Interviewer: What are we starting with? The target is an L,D-TPase catalytic domain-containing protein from Anaerosacchariphilus polymeriproducens: MHQRNSKGVWKQIMSTYGYVGRNGIGKTREGDGKTPAGIYSFGRAFGVNPSPGTKITYTKVNSSHYWVDDSKSRYYNQFVSTKDVTIDWTSAEHLIDYPIAYAYAVHIKYNPKNIPGKGSAIFLHCISGTTTAGCVSIPKNSMVYVLRHLNRNAKIVIY

The binder is a 64-residue minibinder: VKSLNIDDILIAIYESKKKGNKIKMDEDFSEILNKYLSTSSDDDFEEDLEKFLKELKELKKKKQ

Predicted structure:
């Protein structure tokens, strides 16, 4: 993790270990078990836990909150509340069901145009296992540190 | 494409098969990042991003 100072110089401010998709790096489609390669922006942050104090939008999730991963839904790769939308999907992540992994999370804007089948629901989140389906997982204390530093211009580079 | 601002954040994720190379990989990343993106202007930003990513990929190949 690097931060640009007032002189335009990037300094490393944090380093940690984590996990990526079980099939490595280089996502090209939904369900390939890979983490995307490239440079991406961050979307919204969310979590089962209260906000750790963020500069970006943070949502404390409840039982109505889903991330849709059904490529046939008009809400594909989107954060929704069942209080606001009518269910048209047959598959979605029920975010509150993952109190370890989604204690704190932030969206990585892979497939920002929500092209069906390209891949969905790519997050930076807390470690809950030794691999992911395509997300990036880091220790919970590192995830809090990240969320406290992110701004709208933040980027992630996966290589 | 926007220019990078003060207090902008960049997070690097890389897969490493050698435990002892983490510090060197972080130093090499910092060097390449500052080479291309410490002085990037709006006119050159997309080109500088492409050069940055290309050099990162070449570094990864050398570490194989």
């Amino acid at each position: 993790m690097h931060q640009r100072n007032s002189k335009g110089v990037w300094k490393q401010i944090m380093s940690t270990y984590g996990y990526v998709g079980r099939n490595g790096i280089g996502k090209t489609r939904e369900g390939d078990g890979k983490t995307p390669a490239g440079i991406y922006s961050f979307g919204r942050a969310f979590g089962v836990n209260p906000s750790p104090g963020t500069k970006i939008t943070y949502t404390k999730v409840n039982s109505s909150h889903y991330w849709v991963d059904d490529s046939k839904s008009r809400y594909y790769n989107q954060f929704v509340s069942t209080k606001d939308v009518t269910i048209d999907w047959t598959s979605a992540e029920h975010l509150i069901d993952y109190p370890i992994a989604y204690a704190y999370a932030v969206h990585i804007k892979y497939n920002p145009k929500n092209i069906p089948g390209k891949g969905s629901a790519i997050f930076l989140h807390c470690i809950s296992g030794t691999t992911t389906a395509g997300c990036v997982s880091i220790p919970k204390n590192s995830m809090v540190y990240v969320l406290r530093h992110l701004n709208r211009n933040a980027k992630i580079v996966i290589y | 494409v926007k220019s990078l601002n003060i207090d902008d954040i960049l997070i690097a994720i890389y897969e490493s098969k050698k435990k002892g190379n983490k510090i060197k990989m972080d130093e090499d990343f910092s060097e390449i990042l500052n080479k291309y993106l410490s002085t990037s202007s709006d006119d050159d930003f997309e080109e500088d991003l492409e050069k940055f990513l290309k050099e990162l990929k070449e570094l990864k190949k050398k570490k194989q």

Designer: Every structure and effect on binding here is computed, not measured in a laboratory. The binder's first strand pairs with two target strands, around H2 and K155 to Y159. Its first helix covers target H2 and W10, and its second rests on target I39 and Y159.

Interviewer: Does N5Q/I6L/L56P leave binding better or worse?

Designer: Worse, by prediction, with no reliable placement. In the parent sequence, our best design so far, loop residue I6 touches target N5 and S6, binder N5 contributes little, and L56 meets target Y159. Proline may disrupt the second helix.

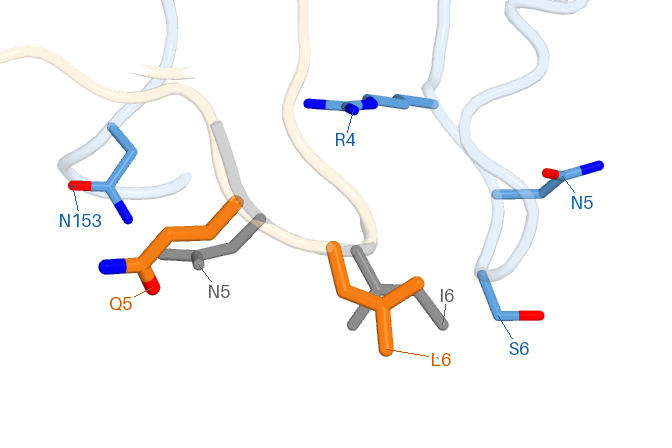
I6L and N5Q near target R4, N5, S6 and N153, with old side chains gray, new ones orange and target residues blue. The close-ups each come from a single predicted structure, whose polar contacts are dashed; the discussion ignores those that don't recur across predictions.

Interviewer: With I6A/D26H/L49N, would binding suffer?

Designer: Yes, it is predicted to, and the pose is uncertain. Binder D26 normally hydrogen-bonds from a loop to target Q12 and S15, while L49 in the second helix covers target I39. Disturbing either, or trimming binder I6, could explain it.

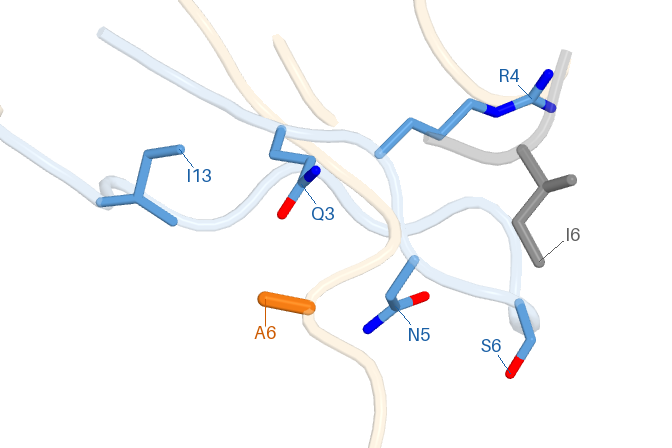
I6A laid onto the parent pose, near target R4, N5 and S6.

Interviewer: Does I6V/L10I/F29Y weaken or strengthen binding?

Designer: It greatly strengthens predicted binding, and this mutant becomes the parent sequence. Binder V6 keeps its contacts, and I10 stays on target W10 while leaving K155 and V157. In a binder loop, Y29 gains a hydrogen bond to target Y159. Its added hydroxyl plausibly helps, though no mutation is isolated.

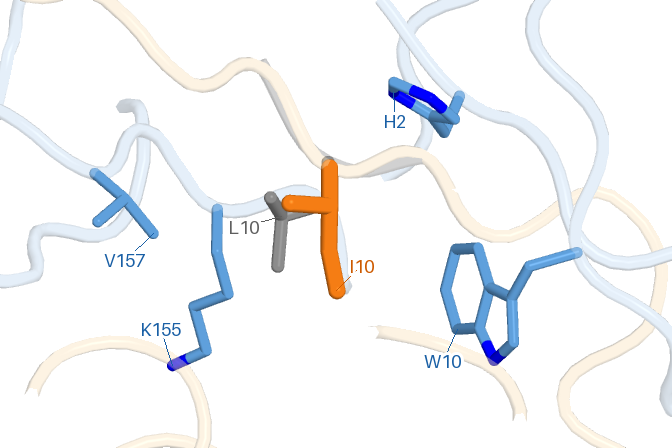
L10I among target H2, W10, K155 and V157.

Interviewer: Could D7W/I11P/K57F weaken the interaction?

Designer: Yes, severely in the prediction, leaving no dependable pose. Binder D7 pairs with target R4, and binder K57 touches target Y159, but the chief suspect is I11P. That isoleucine fills a hydrophobic pocket and pairs with target K155 and V157; proline lacks the amide hydrogen such pairing needs.

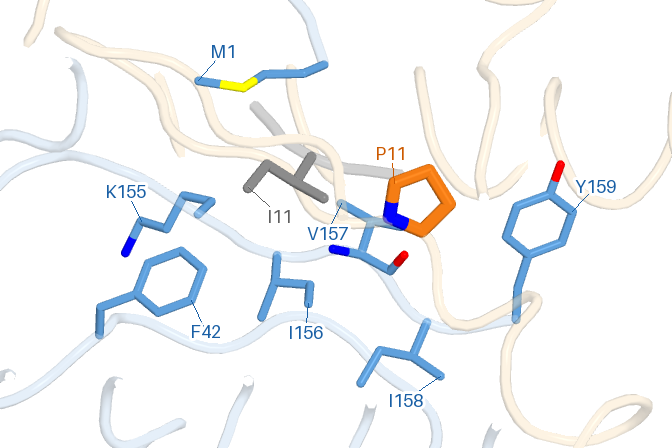
I11P laid onto the parent pose, near target M1, F42, K155, I156 and V157.

Interviewer: Should I worry that I9Y/Y14I/S40P might wreck binding?

Designer: No, it is expected to enhance it, and we keep all three. The first strand slips by one residue. Binder position 9 moves to target R4, W10 and N153, leaving target M1 and Q3 to binder I10. Position 14 goes from lying against target Y159 to contacting V136, I156 and I158, a greasy patch that should suit isoleucine. Binder P40 makes no lasting contact.

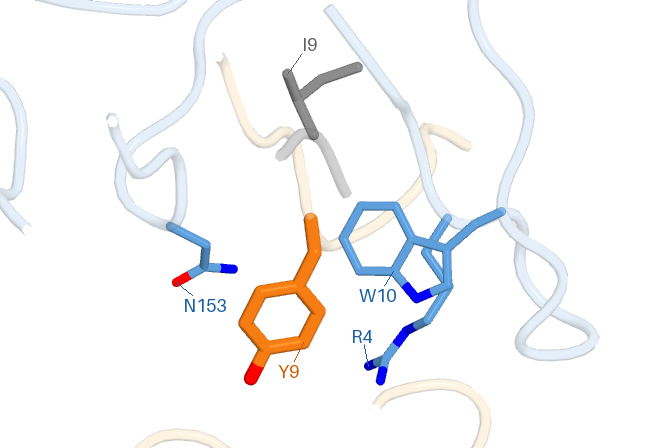
I9Y near target R4, W10 and N153, with the old binder laid onto the new pose.

Interviewer: Is E15I/N21Y/L56V better or worse than that parent sequence?

Designer: Far worse, as modelled. The strand slips again, with I15 taking binder I14's place, while V56 still touches target Y159. Loop residue N21 had hydrogen-bonded to the backbone of target V20, G21 and R22; tyrosine merely leans on target Y19. Either rearrangement could be costly.

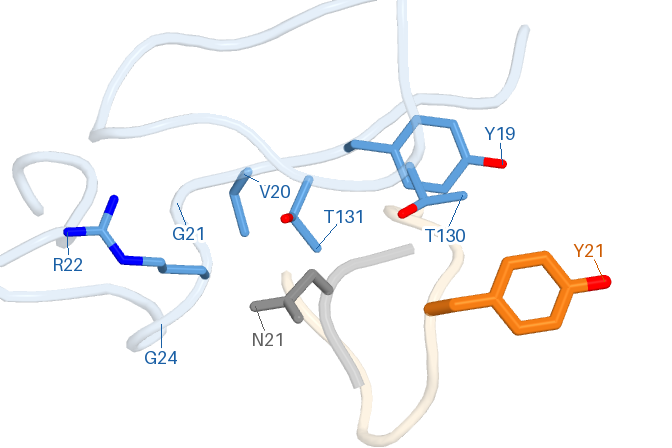
N21Y beside target Y19, V20, G21, R22 and T131.

Interviewer: Would binding suffer with D42E/E46K/L56K?

Designer: Yes, predicted binding suffers badly. Binder positions 42 and 46 lose their salt bridges to target R4 and K155, respectively, and the charge reversal at 46 may add repulsion. Binder K56 still reaches target Y159.

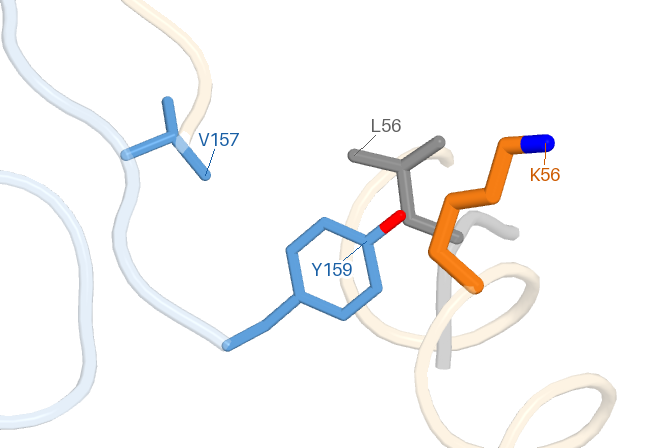
L56K beside target V157 and Y159.

Interviewer: Does A12Q/L33H/L49E strengthen or weaken binding?

Designer: It weakens predicted binding sharply, with no trustworthy placement. In the parent sequence, A12 sits against target I156, L33 against target H2 and W10, and L49 against target I39 and K155. Polar replacements probably suit these packing sites poorly.

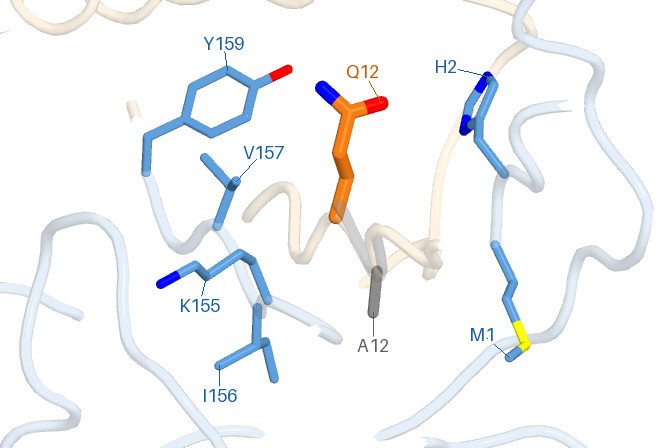
A12Q near target M1, K155, I156 and V157.

Interviewer: Could E15A/M25Y/L49T loosen the interaction?

Designer: Yes, a large loss is predicted, and the pose is unresolved. Binder E15 had touched target Y159, and M25 in the second strand had paired with target T16. Tyrosine might crowd that pairing, or threonine might cover target I39 less well than leucine.

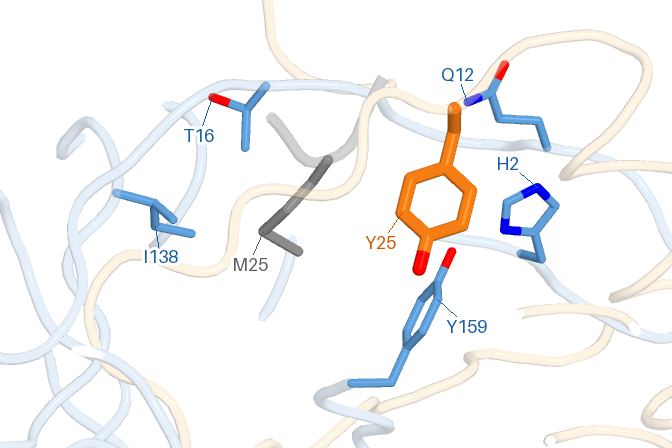
M25Y laid onto the parent pose, near target Q12, T16 and I138.

Interviewer: Is Y29L/N34I/L37Y cause for concern?

Designer: Yes, binding is predicted to worsen greatly. Binder L29 loses the tyrosine's packing and hydrogen bond with target Y159. In the first helix, I34 and Y37 both lose hydrogen bonds to target W10, and I34 hardly reaches it. Those polar links probably matter.

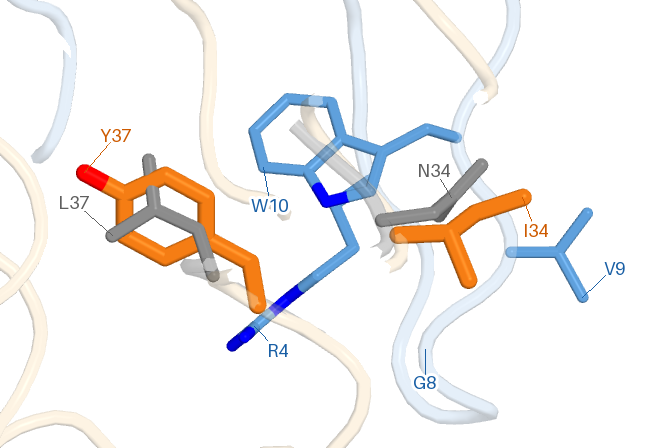
L37Y and N34I around target R4, G8 and W10.

Interviewer: Tell me whether K22Y/M25Q binds better or worse.

Designer: Worse, by prediction. Binder Y22 lies on target Y17 and Y19 as lysine did. Binder Q25 keeps the backbone pairing with target T16 but loses methionine's packing there, which may be the cost.

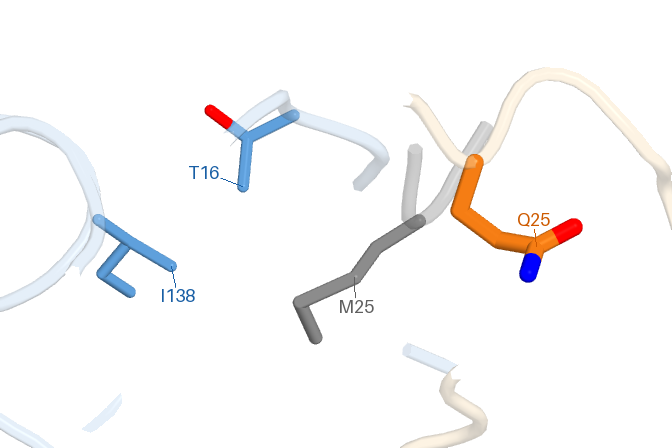
M25Q beside target T16 and I138.

Interviewer: If we made I11F/I14T/E15Y, would binding suffer?

Designer: Yes, modelled binding declines. Binder position 11 leaves target W10 for the pocket lined by F42, L124 and V146, and the strand returns to its original alignment. Binder T14 leaves the greasy patch, Y15 reaches target I25, and binder Y9 loses target R4 and W10. Filling one pocket apparently cannot repay those losses.

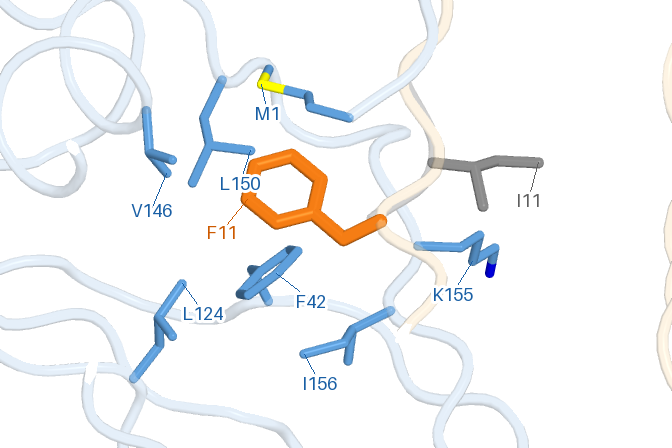
I11F among target M1, F42, L124, V146 and L150.

Interviewer: Does E15K/D26R weaken or strengthen things?

Designer: It weakens computed binding. Binder K15 rests on target Y159 as glutamate did, but R26 loses a backbone hydrogen bond to target Q12 and only grazes it. The long, positive arginine may fit this loop poorly.

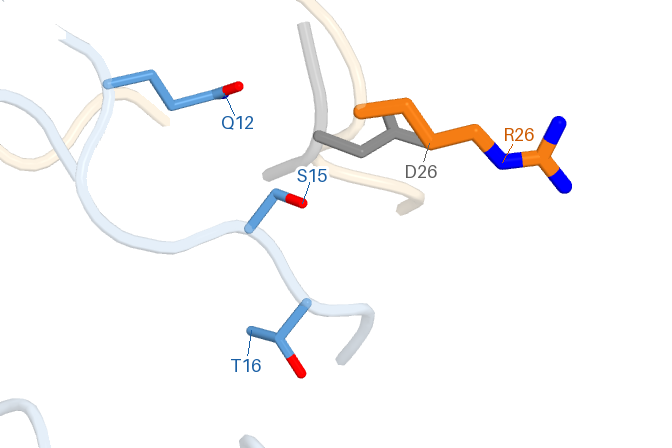
D26R near target Q12, S15 and T16.

Interviewer: Could E15K/N34Q weaken the interaction?

Designer: Unlikely; it is predicted to strengthen it, giving a new parent sequence. Binder K15 stays on target Y159. Binder Q34 gives up packing against target W10 but hydrogen-bonds to the backbone of G8 as well as W10, perhaps through its longer reach. Since E15K also appears in the previous mutant, its partners probably make the difference.

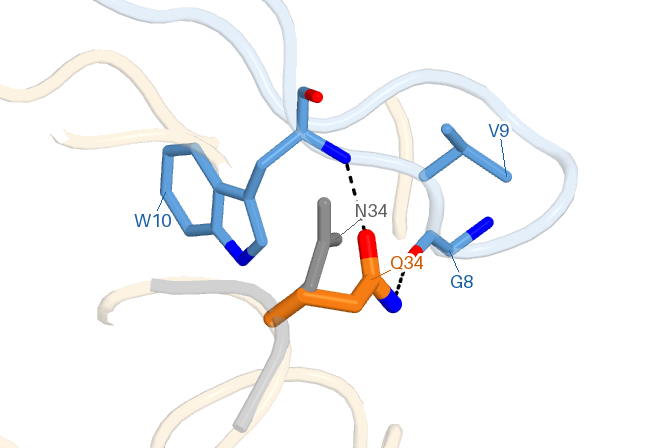
N34Q beside target G8, V9 and W10.

Interviewer: Should S30R/L49R/L53M worry me?

Designer: Yes, predicted binding is far worse, with no convincing pose. Binder S30 had hydrogen-bonded to the backbone of target Q12, while binder L49 and L53 covered target I39. Bulky, charged arginines seem ill suited to both the small polar site and the hydrophobic one.

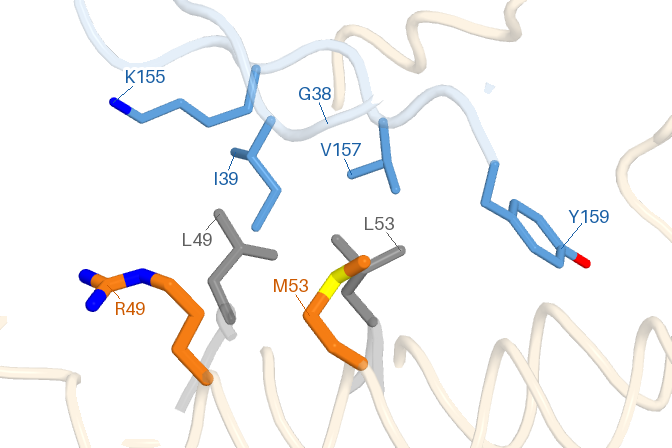
L53M and L49R laid onto the parent pose, near target G38, I39, K155 and Y159.

Interviewer: Does I13M/Q34V come out better or worse?

Designer: Much worse, as modelled. Binder M13 loses the strand isoleucine's contact with target Y159. Binder V34 touches target W10, but its side chain cannot make glutamine's hydrogen bonds. Both losses may contribute.

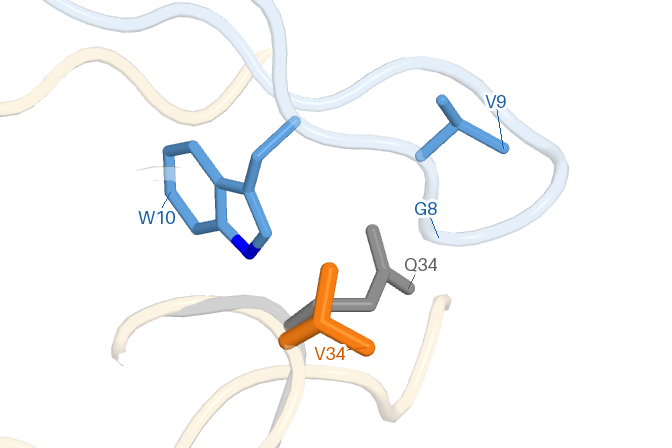
Q34V beside target G8, V9 and W10.

Interviewer: Would I14A/S38G/K63E hurt binding?

Designer: No, predicted binding improves, and these mutations carry forward. Binder A14 keeps its backbone pairing with target V157 and Y159 and still touches I158, though no longer V136 or I156. Binder position 38 remains marginal, 63 has no stable contact, and N21 rearranges its hydrogen bonds. The contacts don't clearly explain the gain.

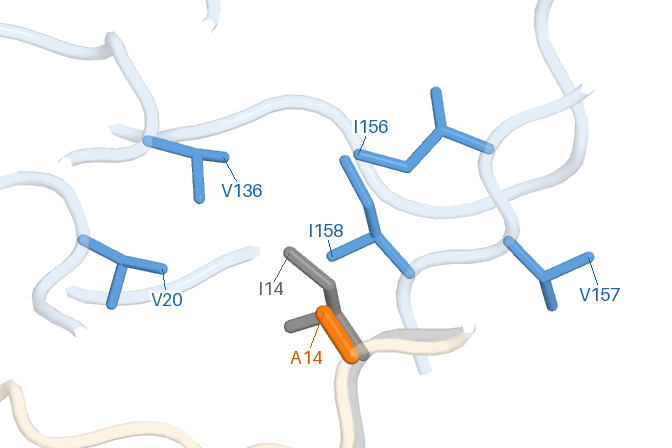
I14A near target V136, I156, V157 and I158.

Interviewer: Does N21G/L37F weaken or strengthen binding?

Designer: It weakens it in the prediction. Binder F37 keeps leucine's contacts with target R4 and W10. Binder G21 retains only backbone pairing with target V20, so losing asparagine's packing and hydrogen bonds is the likelier cause.

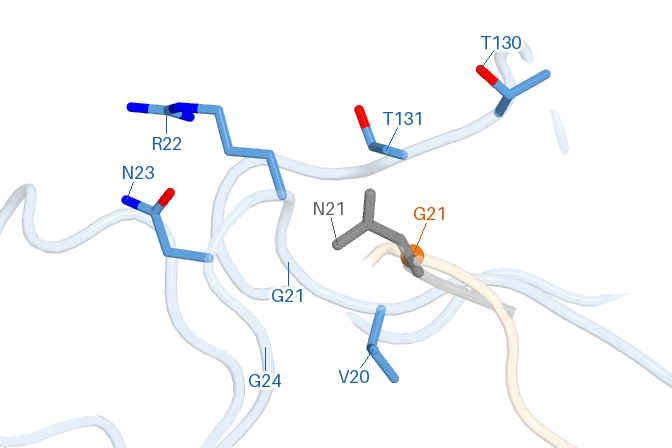
N21G near target V20, G21, R22 and T131.

Interviewer: Which design is best overall?

Designer: The one carrying I6V/I9Y/L10I/Y14A/E15K/F29Y/N34Q/S38G/S40P/K63E. It has a confidently modelled interface and is predicted to bind far better than the start: VKSLNVDDYIIAIAKSKKKGNKIKMDEDYSEILQKYLGTPSDDDFEEDLEKFLKELKELKKKEQ

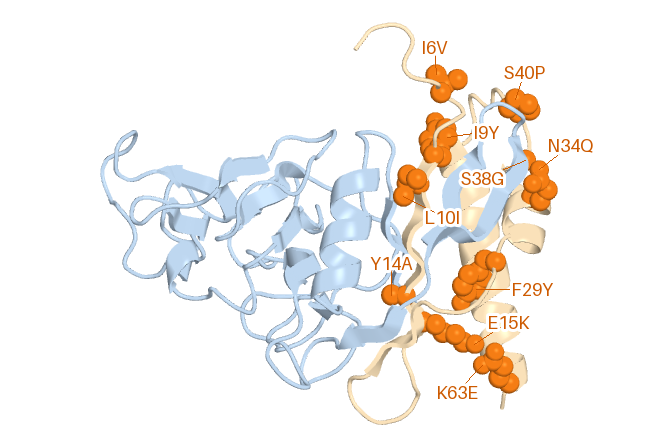
The final complex, with the target pale blue, the binder pale orange and side chains that differ from the start as orange spheres.

Interviewer: What does this target want from a binder?

Designer: The predictions favor a strand at binder positions 9 to 16 that pairs with target H2, R4 and K155 to Y159, with tyrosine at 9, isoleucines at 10, 11 and 13, and alanine sufficing at 12 and 14. A second strand pairs with target T16 and G18.

Around those strands, they favor hydrogen-bonding side chains at binder N21, Y29 and Q34, and an acid at 46 facing target K155. Leucines at 33 and 37 cover target W10, while those at 49, 53 and 56 cover target I39 and Y159.

They disfavor proline in the first strand or second helix, polar residues at 49, hydrophobic ones at 34, and replacing binder N21 or D26. Because every mutant combines mutations, each of these preferences remains an inference.